Researcher: A lysine juts from a helix of our target, a DUF3221 domain-containing protein from Eubacteriales, into the site covered by an antibody Fv.

The target sequence is: MAYGLINFFNDKNNVTFNAVIVEVKENSILVTPEEGSNELKSADLIVVSIREKTKIIDENKNKLAITDLKENQKVVIYYDGLIAESYPAQILNCHKIKLVS

The starting Fv is: VH: DVQLQESGPSLVKPSQTLSLTCSVTGDDIRDFSLSWIRKFPGNRLEYMGFVSASGGAVYNPSLKSRISITRDTSKNQYYLDLNSVTTEDTATYYCANRGLRYWGQGTLVTVSA VL: DIVLTQSPATLSVTPGNSVSLSCRASQSISKYLHWYQQKSHESPRLLIKYTSLSLSGIPSRFSGSGSGTDFTLSINSVETEDFGMYFCQQVRTYPWTFGGGTKLEIK

Backbone model:
């Protein structure tokens, strides 16, 4: 009961999309969703907050820091599915960023 | 496939309200953010404003007192209303998504007595 | 509002030659600049966003560069289908604004 139910709720908000980094800031990145992403329908530019819990990895699962991220790189954003409607839009709860290229 | 199509009158008299419709097919506008843009004679483009996925609108300050952008999610349509038009409002009007990737074909509106 | 100045206003070119189109901003817009193509009787087509990010389906002969206030759209080996209007747009500071356009025409 408890472990199965807890794991179900913990995994429920694991939404992903492909994006390109437009700008890297101290504790965030600005990304534009790639074509075909549902997120692009409502927002062309999204601030993704990077917090201590946010894991940054490459395709080989090596750990990276935000200082390893650069403009024009392709990433996959893993988040809770919530996008705040601000200008630009915001993702506050990103748990993983995977550098693809 | 998302498609956008503008419709409305092609001739409007000065001092009247210009009213246009943008019909969306291929997606539910509850998830969509839509912009209105116009192109004047002489090739000048103006971004008029947008309505967000939640229904909030943001307008170009130059039009703020005259413009309204709204939607009807049950009809999957957006609307542009521009009040108190003059001949200076003669333009081709486009609807487009907020990122300006998908555009309608445009509709020419002439403001003339 | 941020003013974008495009030059030249008209650019005549023989197909096969390469061209560069300029867009200059009245203040820094970092990299927040888009390029559009518009042919006669068509709606605008987004070519490049955020200075250098090409949209899918855009021929590789189109490329963008620049930062700050000076931006360039380059077209290598112009083809007859490329003739038409080109507009830049800044998306740094609302309201978003467009340049006055460059007409690319056959020489």

How do they meet?

Modeller: All structures and binding effects here are computed, with nothing measured. Numbering runs sequentially along each chain; I mark antibody residues heavy or light, and the rest are the target's. The heavy chain meets that lysine, Lys41, along with Glu35 and Glu85. The light chain covers Val22, Thr32, Asp44 and Leu45, and reaches Glu35 and Tyr87.

Researcher: The first round is heavy S33I, in CDR-H1. The serine rests against Ser42 and shares a backbone hydrogen bond with Lys41. How does the variant bind compared with the start?

Modeller: It is predicted to bind more weakly, so serine stays. Isoleucine still touches Ser42, but the backbone bond goes, as do the Glu35 contacts of light Leu55 and light Ser56. Its branched bulk probably displaces the Fv.

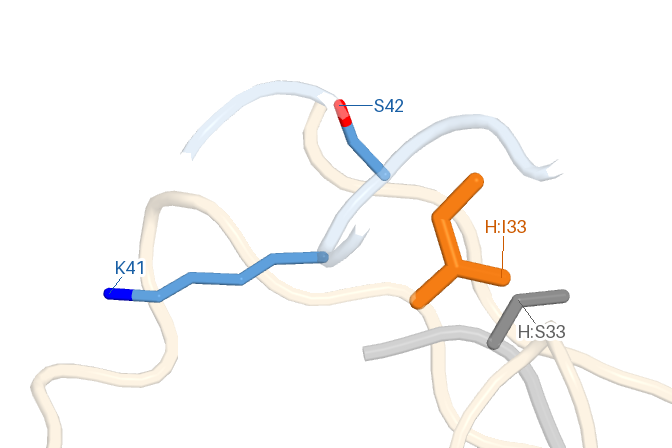
Heavy S33I beside Lys41 and Ser42, with the old side chain gray, the new one orange and target residues blue. The close-ups each come from a single predicted structure, whose polar contacts are dashed; a bond that most other predictions lack is treated as absent in the text.

Researcher: Heavy G99S replaces a CDR-H3 glycine that grazes Asp44. Which binds more tightly, variant or start?

Modeller: The variant, by prediction, and it becomes the best design so far. Serine settles against Asp44, perhaps filling a small gap. Heavy Phe50 gains packing on Tyr87 while light Trp96 loses it, and heavy Asp27 stops packing against Lys41.

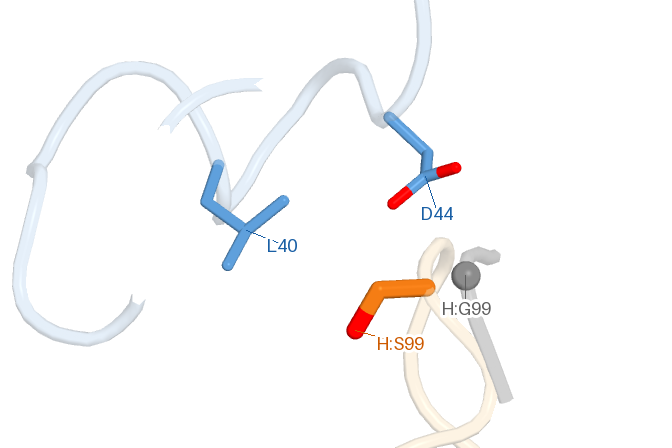
Heavy G99S with target Leu40 and Asp44.

Researcher: Heavy Phe32 lies against Lys41, while heavy Leu100 has no lasting target contact. Would F32Y/L100G tighten or loosen the grip?

Modeller: Tighten it, the prediction says, so both carry forward. Tyrosine keeps the Lys41 contact and glycine makes no steady one. Neighbouring heavy Asp31 now touches Lys41 and bonds backbone to backbone with Ser42. CDR-H1 may sit better, but neither mutation can be credited alone.

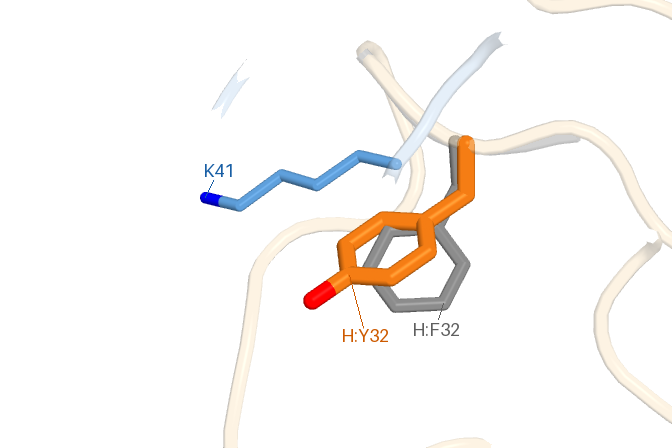
Heavy F32Y with target Lys41.

Researcher: Light Ser56, in CDR-L2, now hydrogen-bonds to Glu35 through backbone and side chain. Is S56N predicted to bind more strongly?

Modeller: No, it appears comparable, and serine stays. Asparagine preserves both kinds of bond and adds packing on Glu35, to no evident benefit.

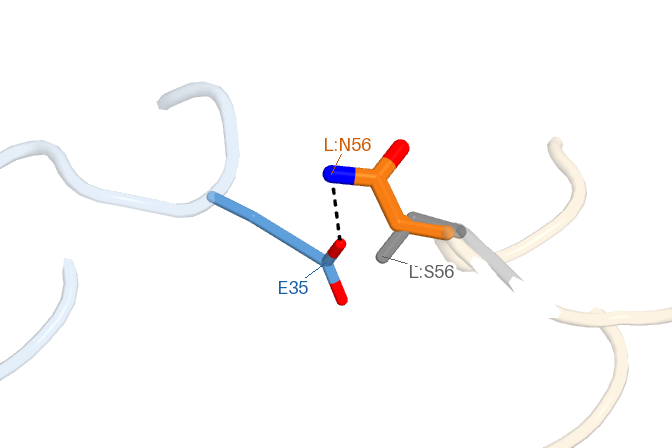
Light S56N with target Glu35.

Researcher: How does light S56T, at that same Glu35 contact, compare with the best design so far?

Modeller: It is expected to bind about equally and is not kept. Threonine makes the same bonds, its hydroxyl presumably standing in for serine's.

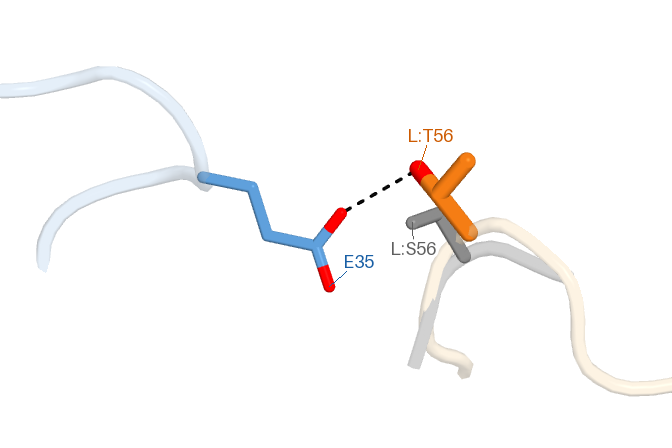
Light S56T with target Glu35.

Researcher: Heavy Asp27, in CDR-H1, forms a salt bridge with Lys41. Which binds more tightly, D27K or the best design so far?

Modeller: The existing design, by a wide predicted margin. The variant has no reliable pose to inspect, but replacing an attraction with two facing positive charges is the likely cause.

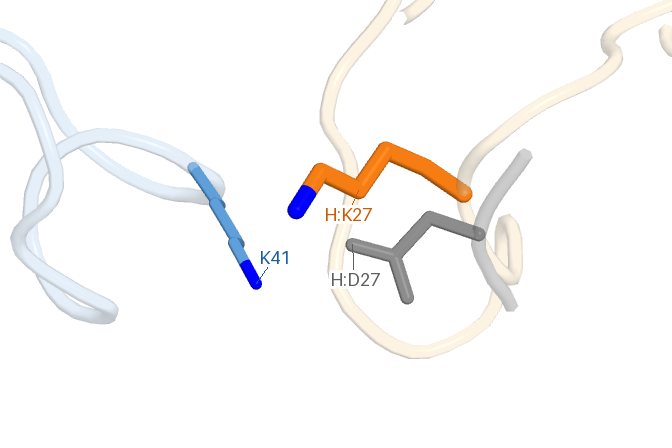
Heavy D27K with target Lys41.

Researcher: Heavy Tyr32 leans on Lys41. Would Y32R tighten or loosen the grip?

Modeller: Loosen it greatly, as modelled, so tyrosine stays. Arginine still touches Lys41 but brings a like charge close, and heavy Asp31 loses its Lys41 and Ser42 contacts. Repulsion plausibly unsettles the loop.

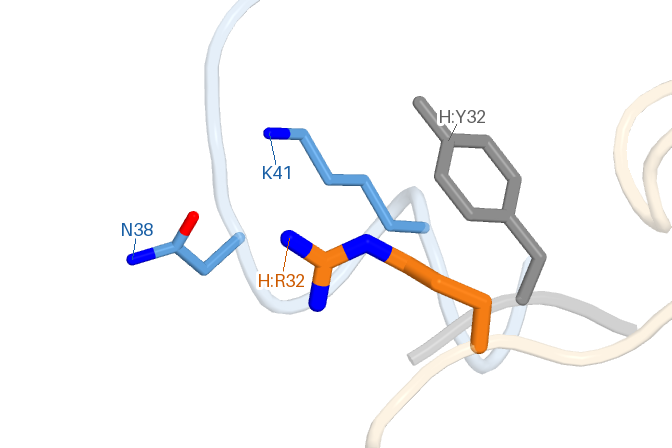
Heavy Y32R with target Asn38 and Lys41.

Researcher: Light Tyr50, in CDR-L2, nestles among Val22, Thr32, Asp44 and Leu45, hydrogen-bonding to Asp44's backbone and side chain. Is Y50M predicted to bind more strongly?

Modeller: No, it appears far weaker and is dropped. Methionine retains only Val22 and Leu45. Light Tyr32 trades Val22 for Leu30, and heavy Ala53 loses a backbone bond to Glu85. The patch seems to need tyrosine's hydroxyl as well as hydrophobic cover.

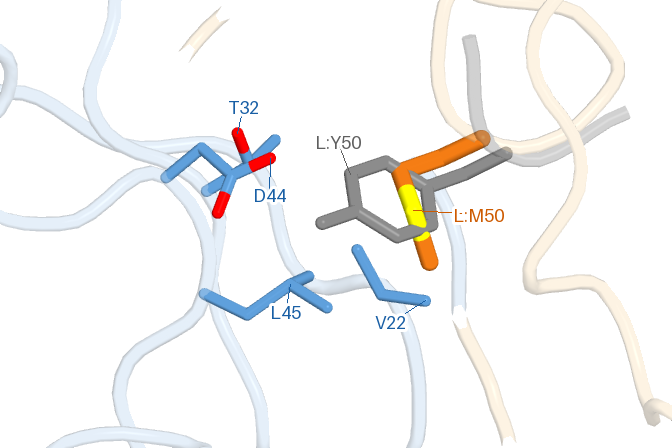
Light Y50M with target Val22, Thr32, Asp44 and Leu45.

Researcher: Heavy Phe50, in CDR-H2, touches Tyr87. How does F50Y bind by comparison?

Modeller: Predicted binding is about the same, so phenylalanine stays. The new tyrosine and heavy Val58 lose hold of Tyr87, while light Trp96 packs against it and the light Val91 backbone bonds to it, possibly compensating.

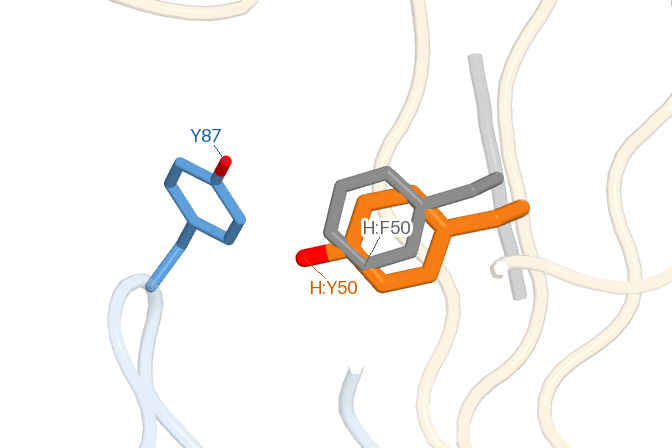
Heavy F50Y with target Tyr87.

Researcher: Heavy F50D swaps that ring beside Tyr87 for an acid. Which version binds more tightly?

Modeller: Neither; they look equivalent in the predictions, and the design stands. Aspartate makes no steady contact, and light Trp96 again picks up Tyr87 as heavy Val58 lets go. Heavy Ser33 gains a bond to the Ser42 backbone. The ring seems dispensable.

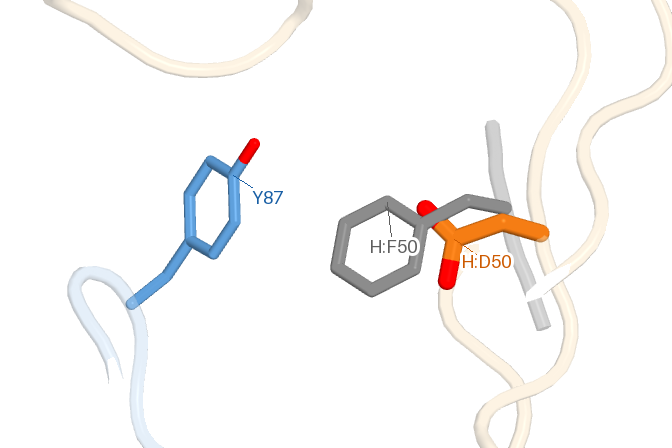
Heavy F50D with target Tyr87.

Researcher: Would light Y50K, replacing the tyrosine bonded to Asp44, tighten or loosen the grip?

Modeller: Loosen it sharply, by prediction, so it is set aside. No dependable pose emerges. Lysine could in principle pair with Asp44, but charge apparently cannot replace the ring and hydroxyl.

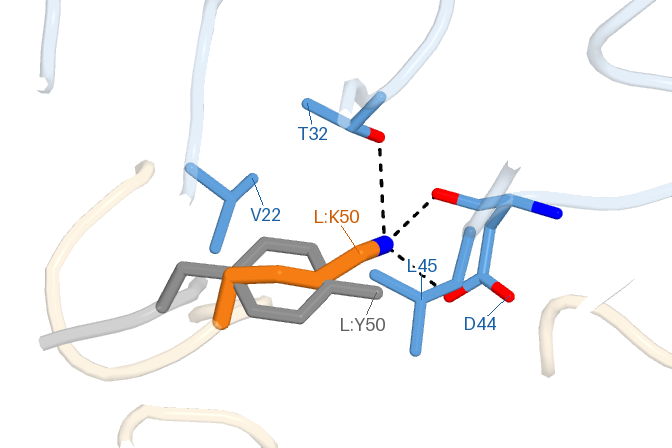
Light Y50K with target Val22, Thr32, Asp44 and Leu45.

Researcher: Heavy Y32E/R101H changes the tyrosine on Lys41 and a CDR-H3 arginine salt-bridged to Glu35. Is it predicted to bind more strongly?

Modeller: No, it appears weaker, and neither mutation is kept. Glutamate touches Lys41 and histidine touches Glu35, both without salt bridges. Heavy Asp31 loses its contacts, and light Ser56 its side-chain bond. Those losses seem to outweigh new packing of heavy Ala53 on Ile6 and heavy Val58 on Tyr3, though the mutations' shares cannot be separated.

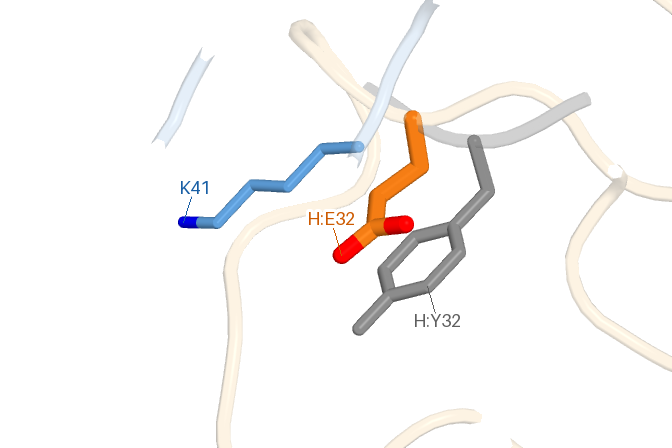
Heavy Y32E with target Lys41.

Researcher: Light Y50I puts a branched hydrophobe where tyrosine spans Val22, Thr32, Asp44 and Leu45. How does it compare?

Modeller: Its computed binding is much weaker, so tyrosine remains. Like methionine, isoleucine keeps Val22 and Leu45 but misses Thr32 and Asp44, probably the main cost. Among other shifts, heavy Ala53 again loses its Glu85 bond.

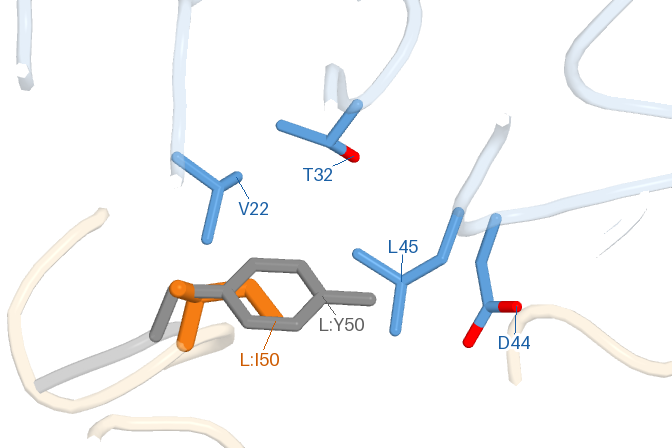
Light Y50I with target Val22, Thr32, Asp44 and Leu45.

Researcher: Heavy Ser52, in CDR-H2, hydrogen-bonds to Glu85. Which binds more tightly, S52I or the best design so far?

Modeller: Neither, as modelled, so serine stays. Isoleucine exchanges the bond for packing on Tyr3 and Glu85. That looks like an even trade, despite added contacts such as heavy Asp31 with Ile6 and heavy Val58 with Tyr3.

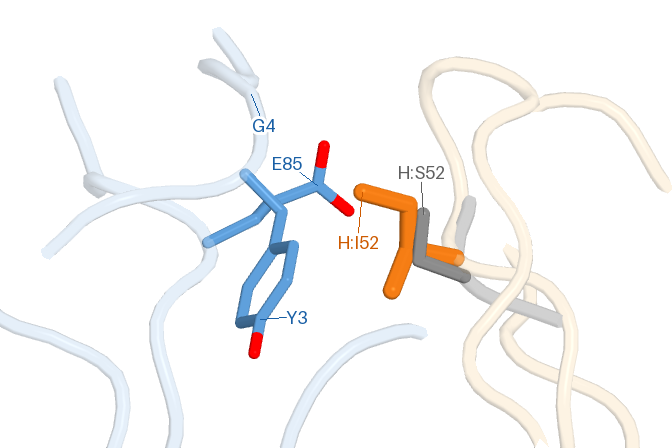
Heavy S52I with target Tyr3, Gly4 and Glu85.

Researcher: Light Leu55, in CDR-L2, rests against Glu35. Would L55N tighten or loosen the grip?

Modeller: The predicted grip is far looser, so leucine stays. With no trustworthy pose, contacts cannot explain why. Perhaps leucine supports the loop in a way that polar asparagine cannot.

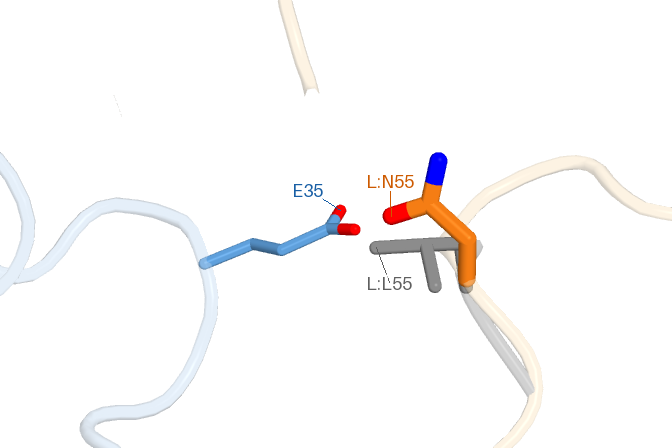
Light L55N, laid onto the earlier design's pose, with target Glu35.

Researcher: Light S56V removes the hydroxyl that bonds to Glu35. Is it predicted to bind more strongly?

Modeller: No, it appears comparable and is not adopted. Valine packs against Glu35 without either hydrogen bond, suggesting that those bonds are replaceable.

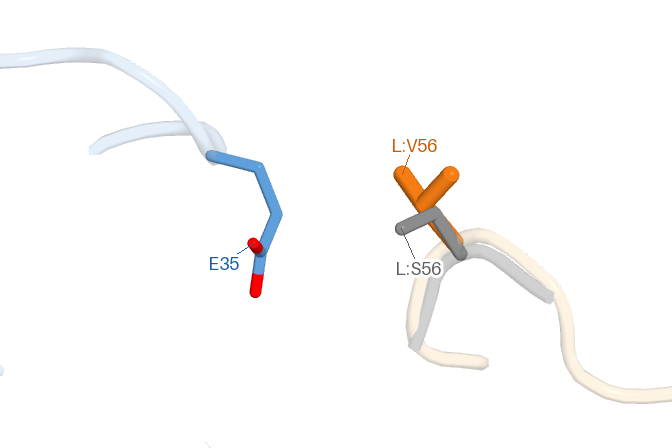
Light S56V with target Glu35.

Researcher: Heavy S52F puts a ring in place of the serine bonded to Glu85. How does it bind compared with the best design so far?

Modeller: It is predicted to bind more tightly, and it is kept. Phenylalanine lies across Tyr3, Glu85 and Ser86, while heavy Val58 gains Tyr3 and light Trp96 gains Tyr87. The broad ring may more than repay the lost bond, where isoleucine only breaks even.

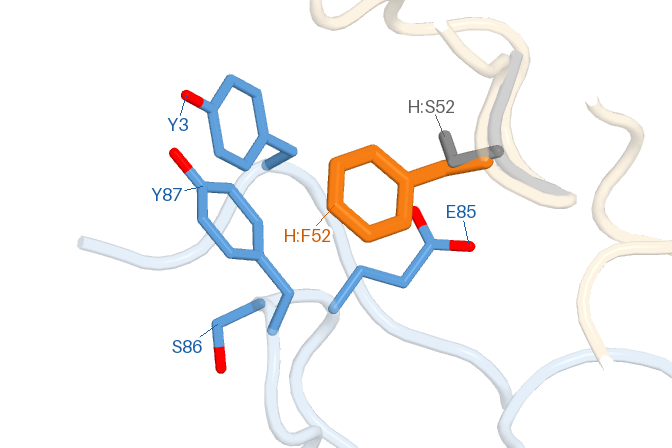
Heavy S52F with target Tyr3, Glu85, Ser86 and Tyr87.

Researcher: Which design is best overall?

Modeller: Heavy F32Y/S52F/G99S/L100G, with the light chain unchanged. It is predicted to bind far better than the start, through a confidently modelled interface in which heavy Ser99 now touches Leu40 and heavy Arg98 forms a salt bridge with Asp44.

Its sequence is: VH: DVQLQESGPSLVKPSQTLSLTCSVTGDDIRDYSLSWIRKFPGNRLEYMGFVFASGGAVYNPSLKSRISITRDTSKNQYYLDLNSVTTEDTATYYCANRSGRYWGQGTLVTVSA VL: DIVLTQSPATLSVTPGNSVSLSCRASQSISKYLHWYQQKSHESPRLLIKYTSLSLSGIPSRFSGSGSGTDFTLSINSVETEDFGMYFCQQVRTYPWTFGGGTKLEIK

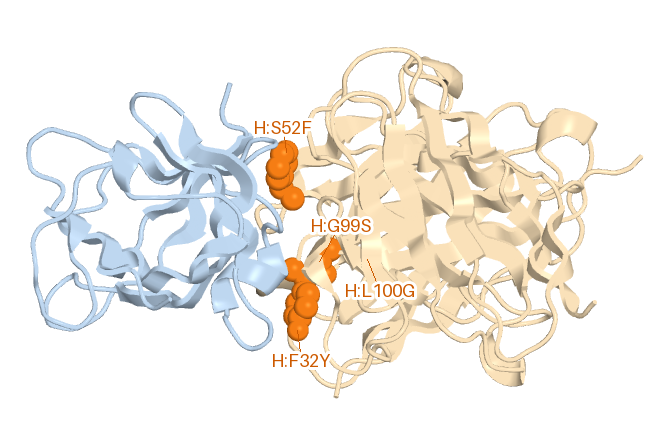
The whole final complex, with the target pale blue, the binder pale orange and side chains that differ from the start as orange spheres.

Researcher: What does this target want from a binder?

Modeller: Around Lys41, the predictions favor an acid at heavy 27, a ring at heavy 32 and a small serine at heavy 33, and they disfavor positive charge. Tyrosine at heavy 32 shows its gain over phenylalanine together with glycine at heavy 100. They also favor serine at heavy 99 and an aromatic ring at heavy 52, against Tyr3, Glu85 and Ser86.

On the light chain, they favor tyrosine at 50, covering Val22 and Leu45 while bonding to Asp44, and leucine at 55. They argue against aliphatic residues or lysine at the former and asparagine at the latter. Light 56 and heavy 50 tolerate every replacement tried, with no predicted gain.